# Antibody Fv variants against FeoA

The target is ferrous iron transport protein A (FeoA): MLRQDSLSFRGNKPSQAMTLGEARPGFSGTILAVDAAGVEGSLPADELERRLLEMGLMEGATVEVRHQGLIKRDPIAVRINGQASFALRRREAAAIFVISNI

The starting Fv, with its heavy chain (HC) and light chain (LC) each numbered sequentially: VH: QVQLVQSGAEVKKPGASVKVSCKASGYNFTDYWMHWVRQAPGQGLEWIGYIDPRRGIAYYNQKFKNRVTMTRDTSTSTAYMELSRLRSEDTAVYYCARNNVDPDTLSYTMDIWGQGTTLTVSS VL: DIQMTQSPSSLSASVGDRVTITCKASQSVRKFGNDYLNWYQQKPGKAPKLLIYAANKLQSGVPSRFSGSGSGTDFTLTISPVQAEDFATYYCQQQDFKTATFGAGTKLELK

Predicted structure:
């Protein structure tokens, strides 16, 4: 994610949807969708989506990436709606589509 | 400067397949999803689906799910739509269109369109 | 699966008139405090062009004689005053993360 270049925008800048799995500490955004299609892992897609929903990771929720692990920047610590913080592996967070608030 | 340029007109027989291309320029191809929309002669716009070029994952209108495949080549900034088992009612102009997500409203739009590719399916 | 109903299917107008075109969604298109309804213009032989997004937001470069209104399920595109170049077909469109749906279109014929 580009730091200062993305913050210097004036007027209507073309937006991109990214996954939370691509975000670094300091990211703040809103969840557009949760879709585990194409996410590789041990959980079936519907099971991963259900777990994420149970954590409050749903359309319209705000998310902040607070910290990341020392090894391969994994897991990430995610704060949801300004309150709850959870650890997510980046491969799980790849199911969460976000748009930056900034 | 931002533009989408599509491949040329196609004439096919029923039962064949067609693969239409859409080359993007003037922006970062993997930052935006790409729609495909068709329009039969004298008819309205019909959404076929879109591809997320970063993930290579497509979302299809259920009507076409068993006959359409969307792919892309990120090295050439090109999206593709392949439609199989063609019928005469597939005769239409096929458009690609860039998806945009507005950061203020979080709404989705099709903000840039290709010129269209005419497909004729006839015996 | 949201269905979009446009009316009328066609209408005629003179330069200088005020025209309205309506679009009704089978269920609410409101999310995050905004109505996710777009309007496109298509001239014969050309690709569609985005006019209005989020029900009432004017796309960059679109003349202010175009305006959108409505909320929830009922939406209106207004052209005032109509110009000669506004002869075209107009489509409303709804989109969410996985699907998009167009109305059947309204053809504006210039007298």
């Amino acid at each position: 994610m580009l730091r200062q270049d993305s913050l210097s925008f004036r007027g209507n800048k073309p937006s991109q949807a990214m996954t939370l799995g691509e975000a670094r500490p300091g990211f703040s955004g809103t969840i557009l969708a949760v879709d585990a299609a194409g996410v590789e892992g041990s959980l079936p897609a519907d099971e991963l989506e259900r777990r994420l929903l149970e954590m409050g990771l749903m359309e319209g929720a705000t998310v902040e990436v607070r910290h990341q692990g020392l090894i391969k920047r994994d897991p990430i610590a995610v704060r949801i709606n300004g309150q709850a913080s959870f650890a997510l592996r980046r491969r799980e967070a790849a199911a969460i589509f976000v748009i930056s608030n900034i | 400067q931002v533009q989408l340029v599509q491949s040329g007109a196609e004439v096919k027989k029923p039962g064949a397949s067609v693969k239409v291309s859409c080359k993007a320029s003037g922006y970062n191809f993997t930052d935006y999803w790409m729609h495909w929309v068709r329009q039969a002669p004298g008819q309205g716009l019909e959404w076929i689906g879109y591809i997320d070029p970063r993930r290579g994952i497509a979302y299809y209108n259920q009507k076409f799910k068993n006959r359409v495949t969307m792919t892309r080549d990120t090295s050439t900034s090109t999206a593709y739509m392949e439609l199989s088992r063609l019928r005469s009612e597939d005769t239409a102009v096929y458009y690609c269109a860039r998806n945009n997500v507005d950061p203020d409203t979080l709404s989705y739009t099709m903000d840039i369109w290709g010129q269209g590719t005419t497909l004729t399916v006839s015996s | 699966d949201i269905q979009m109903t446009q009316s009328p299917s066609s209408l005629s107008a003179s330069v200088g008139d005020r025209v309205t075109i309506t679009c009704k969604a089978s269920q609410s298109v409101r999310k995050f405090g905004n109505d996710y309804l777009n309007w496109y213009q298509q001239k014969p032989g050309k690709a569609p062009k985005l006019l209005i997004y989020a029900a009432n937001k004017l796309q960059s470069g679109v003349p202010s004689r175009f305006s959108g209104s409505g909320s929830g399920t009922d939406f209106t595109l207004t052209i005032s005053p109509v110009q000669a170049e506004d002869f075209a077909t107009y489509y409303c469109q709804q989109q969410d993360f996985k699907t998009a749906t167009f109305g059947a279109g309204t053809k504006l014929e210039l007298k």

All structures and effects on binding here are a prediction model's presumably reasonable guesses, not measurements.

## 1. HC V101I

Q: Is HC V101I, in CDR-H3, predicted to be favourable or unfavourable for binding?

A: Favourable, and this variant becomes the current lead. Isoleucine keeps valine's contacts with target L32 and I99 and adds target Q16, although a backbone hydrogen bond to target S15 disappears. The extra carbon may fill this partly hydrophobic site better.

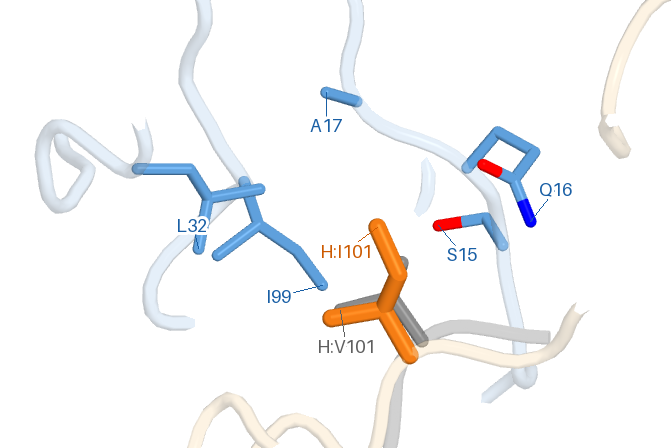
HC V101I near target Q16, L32 and I99, with the old side chain gray, the new one orange and target residues blue. In every panel, a dashed line is a polar contact in that particular model; some don't hold up in repeat predictions, and the text doesn't count them.

## 2. HC W33T and I101H

Q: For HC W33T with I101H, what is the direction of any predicted change in binding?

A: Steeply downward. In the current lead, HC W33 rests against target A17, and HC I101 against target Q16, L32 and I99. The variant cannot be placed reliably. Making both side chains more polar probably removes useful hydrophobic contact.

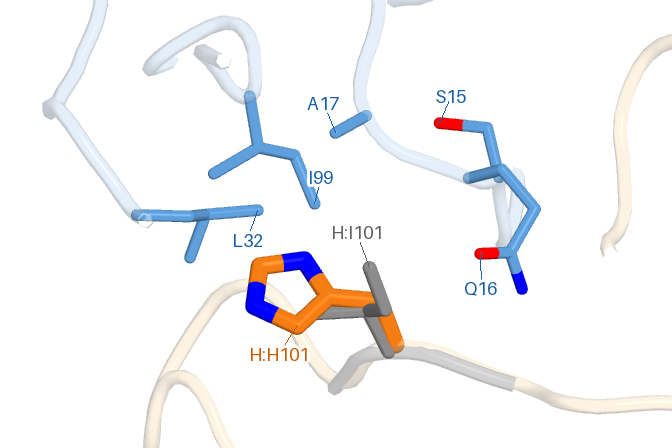
HC I101H near target Q16, L32 and I99, with the variant overlaid on the earlier design's pose.

## 3. HC N99V and LC K57R

Q: Which way does modelled binding move with HC N99V and LC K57R?

A: Downward. In CDR-H3, valine loses asparagine's faint contact with target Q16, while LC position 57 in CDR-L2 engages the target in neither form. These contacts do little to explain the decline.

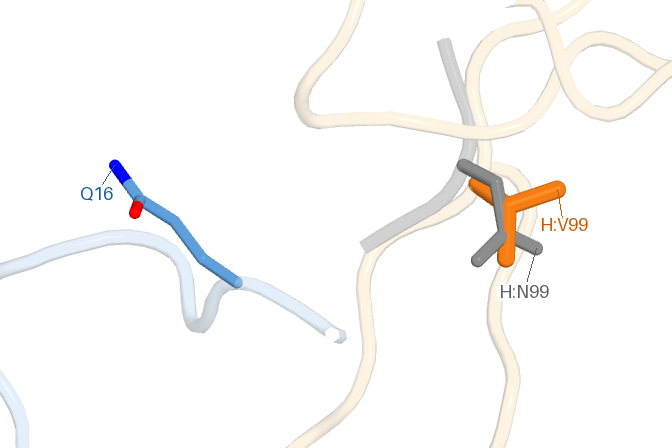
HC N99V beside target Q16.

## 4. HC W33Y, R55W and D104Q

Q: Is the variant with HC W33Y, R55W and D104Q predicted to bind more strongly?

A: No, far more weakly, and its position is uncertain. Beforehand, HC W33 meets target A17 and HC R55 meets target F97, while HC D104 has no stable partner. Reshaping the first two contacts may be responsible, but the effects cannot be separated.

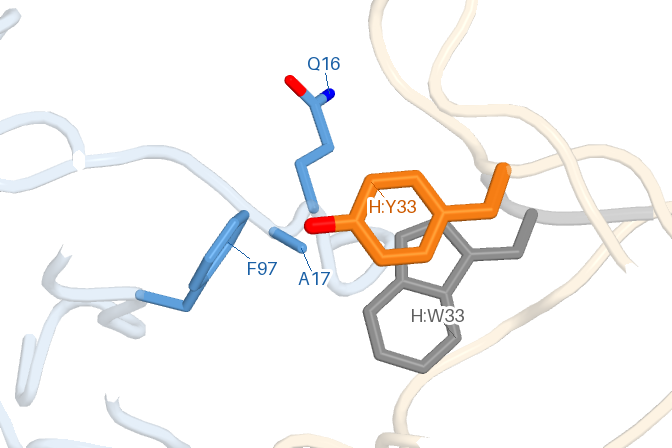
HC W33Y with target Q16, A17 and F97.

## 5. LC F97Y

Q: Is the LC F97Y variant predicted to be the better binder?

A: No, predicted far worse. This CDR-L3 phenylalanine lies against target A33, D35 and F97, and tyrosine keeps only the first two contacts. The site seems to accommodate the added polar hydroxyl poorly.

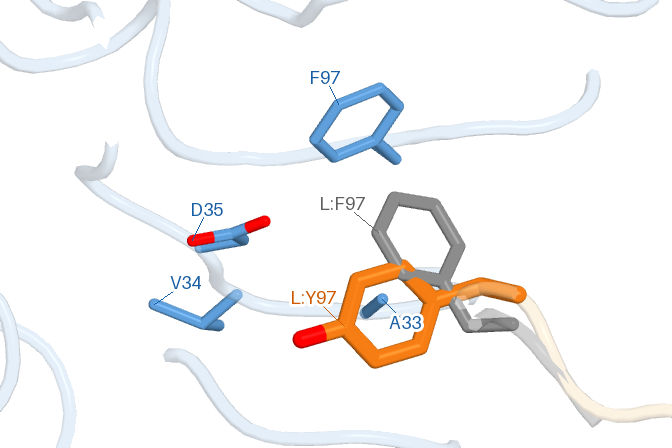
LC F97Y with target A33, D35 and F97.

## 6. HC I57K and LC F32V

Q: Is HC I57K with LC F32V expected to be favourable or unfavourable for binding?

A: Favourable, and both enter the current lead. In CDR-H2, isoleucine only grazes target G38, whereas lysine forms a salt bridge with target D35 and a hydrogen bond to the target A37 backbone. In CDR-L1, valine keeps phenylalanine's contact with target E59 but not G60.

Elsewhere, HC R55 gains contacts with target M18 and E22, HC L106 leaves target L32, and LC K31 loses its salt bridge to target E59. The new charge pairing plausibly helps, though neither substitution is tested alone.

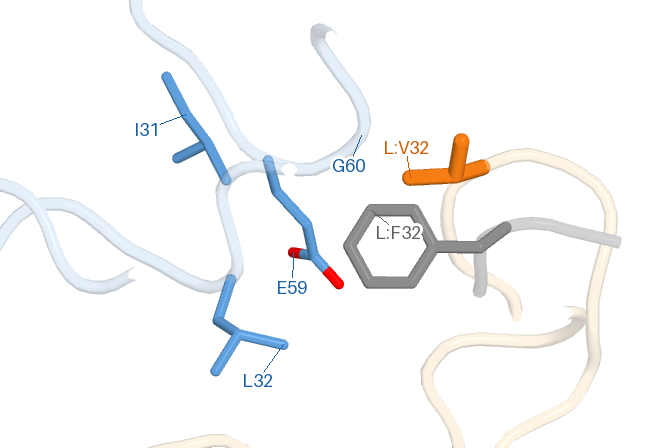
LC F32V near target E59 and G60.

## 7. HC P103G and LC F97S

Q: For HC P103G with LC F97S, in which direction does computed binding change, if at all?

A: Sharply downward, with no dependable model of the complex. Serine removes the ring that meets target A33, D35 and F97. HC P103 only brushes target I99, but glycine could also loosen CDR-H3.

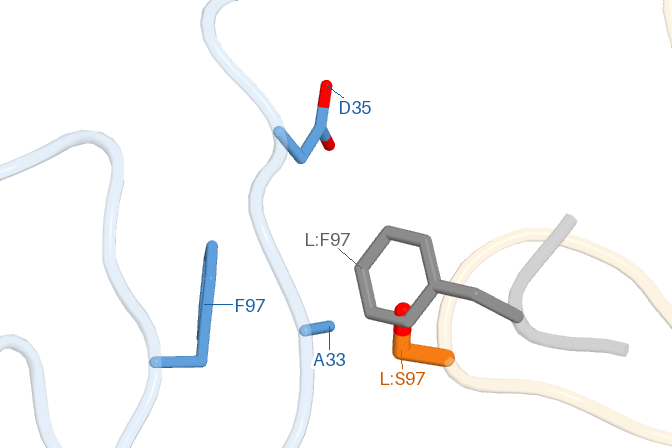
LC F97S with target A33, D35 and F97.

## 8. HC Y59L

Q: Which way does predicted binding move with HC Y59L?

A: Downward. This CDR-H2 tyrosine donates a hydrogen bond to target D35, which leucine cannot do. LC K98 also loses its salt bridge to that aspartate, so reduced polar contact there is the likely cost.

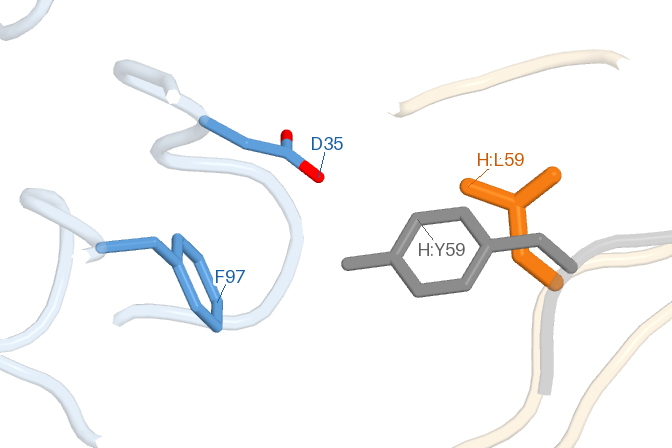
HC Y59L near target D35 and F97.

## 9. LC Y36L

Q: Is the LC Y36L variant predicted to bind more strongly?

A: No, it appears comparable, and the current lead stays. This CDR-L1 tyrosine scarcely reaches target E59, so leucine probably gives up little by losing that contact.

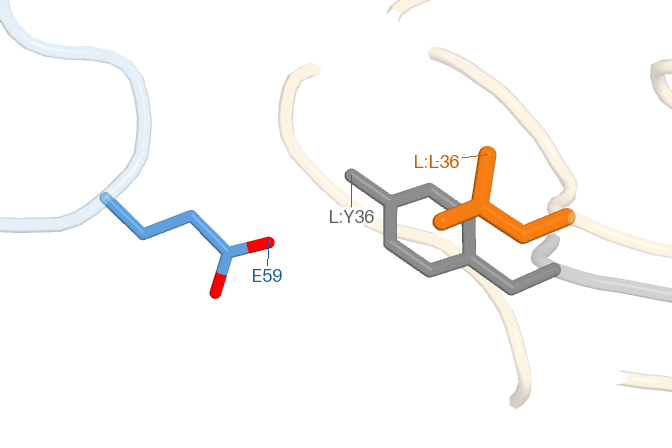
LC Y36L beside target E59.

## 10. HC Y59K

Q: Is the HC Y59K variant predicted to be the better binder?

A: No, predicted comparable, and it is not kept. A salt bridge replaces the hydrogen bond to target D35, LC K98 loses its own bridge there, and HC D31 gains a backbone hydrogen bond with target A17. The contrast with leucine suggests that this position needs a polar partner for the aspartate.

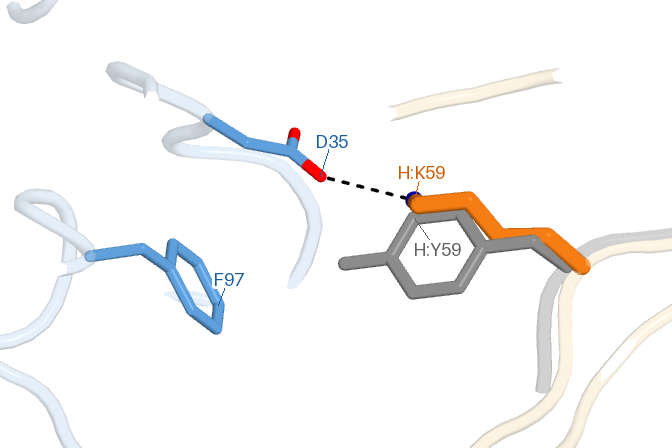
HC Y59K near target D35 and F97.

## 11. HC Y32R, LC F97S and LC K98R

Q: Are HC Y32R, LC F97S and LC K98R together predicted to be favourable or unfavourable?

A: Very unfavourable, and no trustworthy binding arrangement emerges. In the current lead, HC Y32 contacts target Q16, LC F97 covers target A33, D35 and F97, and LC K98 pairs with target D35. Loss of the LC F97 ring, shared with variant 7, is a plausible contributor.

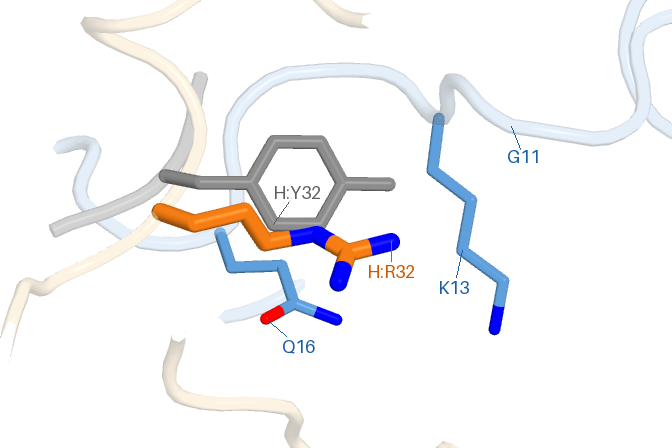
HC Y32R with target G11, K13 and Q16.

## 12. HC N100G

Q: For HC N100G, what is the direction of any modelled change in binding?

A: Downward. The CDR-H3 asparagine hydrogen-bonds to target Q16, whereas glycine merely skims target P14. HC R55 also loses contact with target M18. Both the missing bond and a more flexible loop may matter.

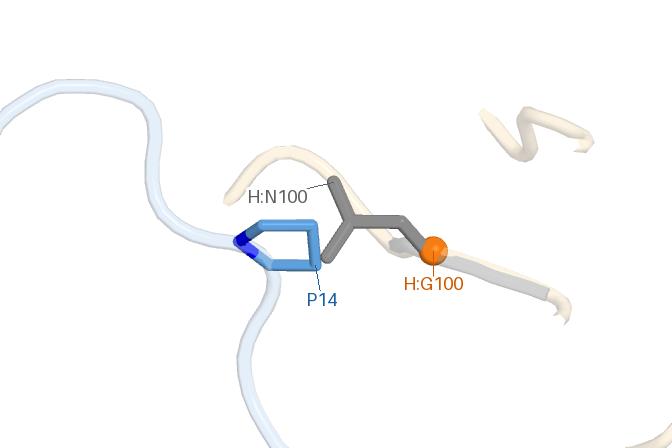
HC N100G near target P14, with the old binder overlaid on the new pose.

## 13. HC T30E, LC K31R and LC Y36R

Q: Which way does predicted binding move with HC T30E, LC K31R and LC Y36R?

A: Upward, and all three join the current lead. LC R36 turns a marginal contact with target E59 into a salt bridge. LC position 31 still only grazes that glutamate, and HC position 30 loses a faint contact with target A17. The salt bridge is the likeliest explanation, but no variant isolates it.

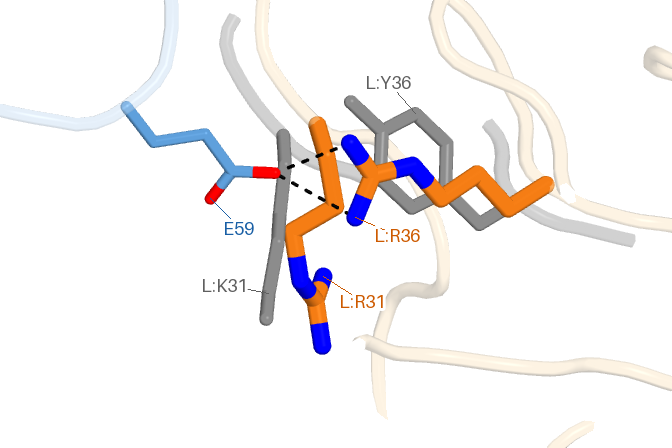
LC Y36R and LC K31R beside target E59.

## 14. HC R98K and I101V

Q: Is the variant with HC R98K and I101V predicted to bind more strongly?

A: No, it appears comparable, and neither is kept. HC position 98 has no lasting target contact either way. Valine loses target L32 but retains Q16 and I99, adding a backbone hydrogen bond to target Q16. Isoleucine's earlier advantage may therefore depend on the surrounding sequence.

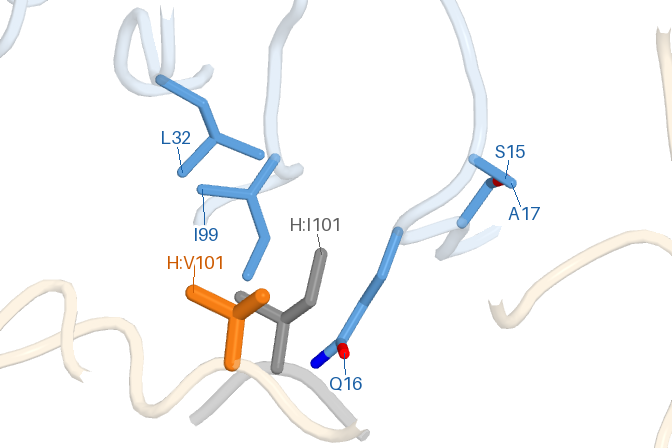
HC I101V near target Q16, L32 and I99.

## 15. HC Y32S, HC N100K and LC V32G

Q: Do HC Y32S, HC N100K and LC V32G give a better predicted binder?

A: No, a worse one. Glycine loses valine's contacts with target E59 and G60. The two HC positions, previously making little or no contact, only brush the target between R10 and S15.

HC D104 gains a salt bridge to target R10 and HC I101 shifts from target Q16 to S15, but HC K57 loses its bonds to target D35 and A37. The losses apparently outweigh the gains.

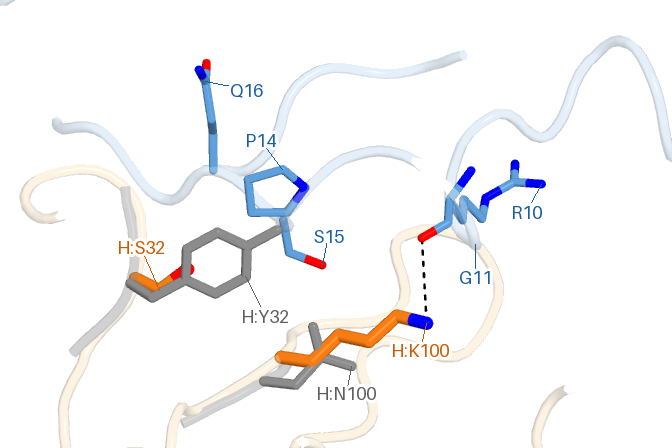
HC Y32S and N100K near target R10, G11, P14 and S15.

## 16. HC Y32S and LC K98N

Q: Is HC Y32S with LC K98N expected to be favourable or unfavourable for binding?

A: Strongly unfavourable. Neutral asparagine loses lysine's salt bridge to target D35. HC S32 settles against target P14, which tyrosine only grazes, and HC R98 joins it there. HC I101 trades contact with target Q16 for a backbone hydrogen bond to S15. The lost charge pair may dominate since, unlike in variant 10, no new bridge replaces it.

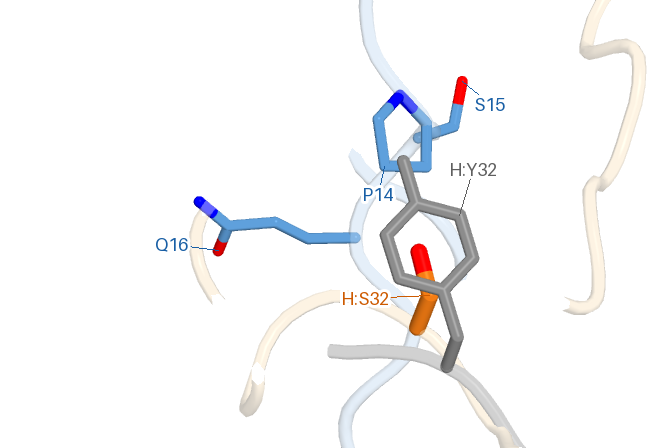
HC Y32S with target P14, S15 and Q16.

## 17. HC R54Q and LC F97Y

Q: For HC R54Q with LC F97Y, what is the direction of any predicted change in binding?

A: Steeply downward. Glutamine gives up arginine's salt bridge to target E22 for glancing contacts with target K13, P14 and S15. Tyrosine keeps the ring's contacts this time and hydrogen-bonds to target D35, but HC K57 loses its bridge there. Since LC F97Y alone is also very damaging, the cost of HC R54Q is unclear.

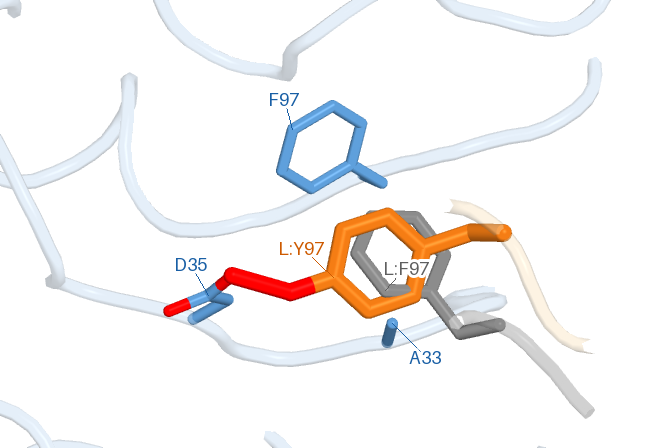
LC F97Y with target A33, D35 and F97.

## The final design and what FeoA favours

The best design is variant 13, predicted to bind far better than the start. It carries HC T30E, I57K and V101I, with LC K31R, F32V and Y36R.

Final sequence: VH: QVQLVQSGAEVKKPGASVKVSCKASGYNFEDYWMHWVRQAPGQGLEWIGYIDPRRGKAYYNQKFKNRVTMTRDTSTSTAYMELSRLRSEDTAVYYCARNNIDPDTLSYTMDIWGQGTTLTVSS VL: DIQMTQSPSSLSASVGDRVTITCKASQSVRRVGNDRLNWYQQKPGKAPKLLIYAANKLQSGVPSRFSGSGSGTDFTLTISPVQAEDFATYYCQQQDFKTATFGAGTKLELK

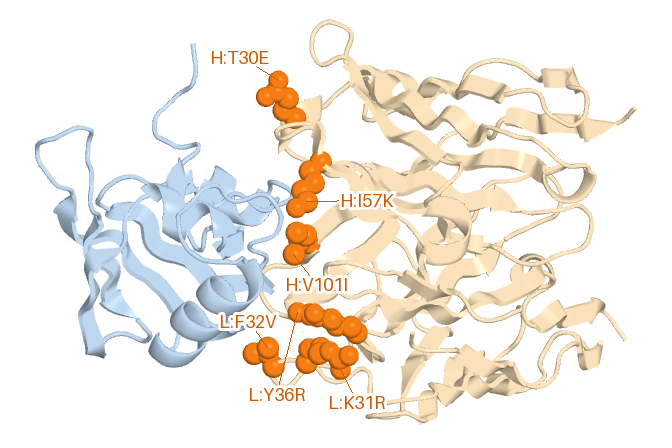
The final complex, with the target pale blue, the binder pale orange and side chains that differ from the start as orange spheres.

The predictions favour positive or hydrogen-bonding side chains facing the target's acidic residues. HC K57 and LC K98 pair with target D35, supported by tyrosine or lysine at HC position 59. HC R54 pairs with target E22 in a helix, and LC R36 with target E59 in a loop.

They also favour hydrophobic contact with the target's strands: phenylalanine at LC position 97 against target A33 and F97, a branched aliphatic residue at HC position 101 near target L32 and I99, and HC L106 against target T30. HC W33 on target A17, HC R55 on target F97 and LC V32 on target E59 and G60 complete the interface.

The predictions argue against tyrosine at LC position 97, glycine at HC position 100, and removing a partner of target D35 without replacing it. Replacing HC W33 or putting serine at LC position 97 also looks risky, though that evidence comes only from combined substitutions.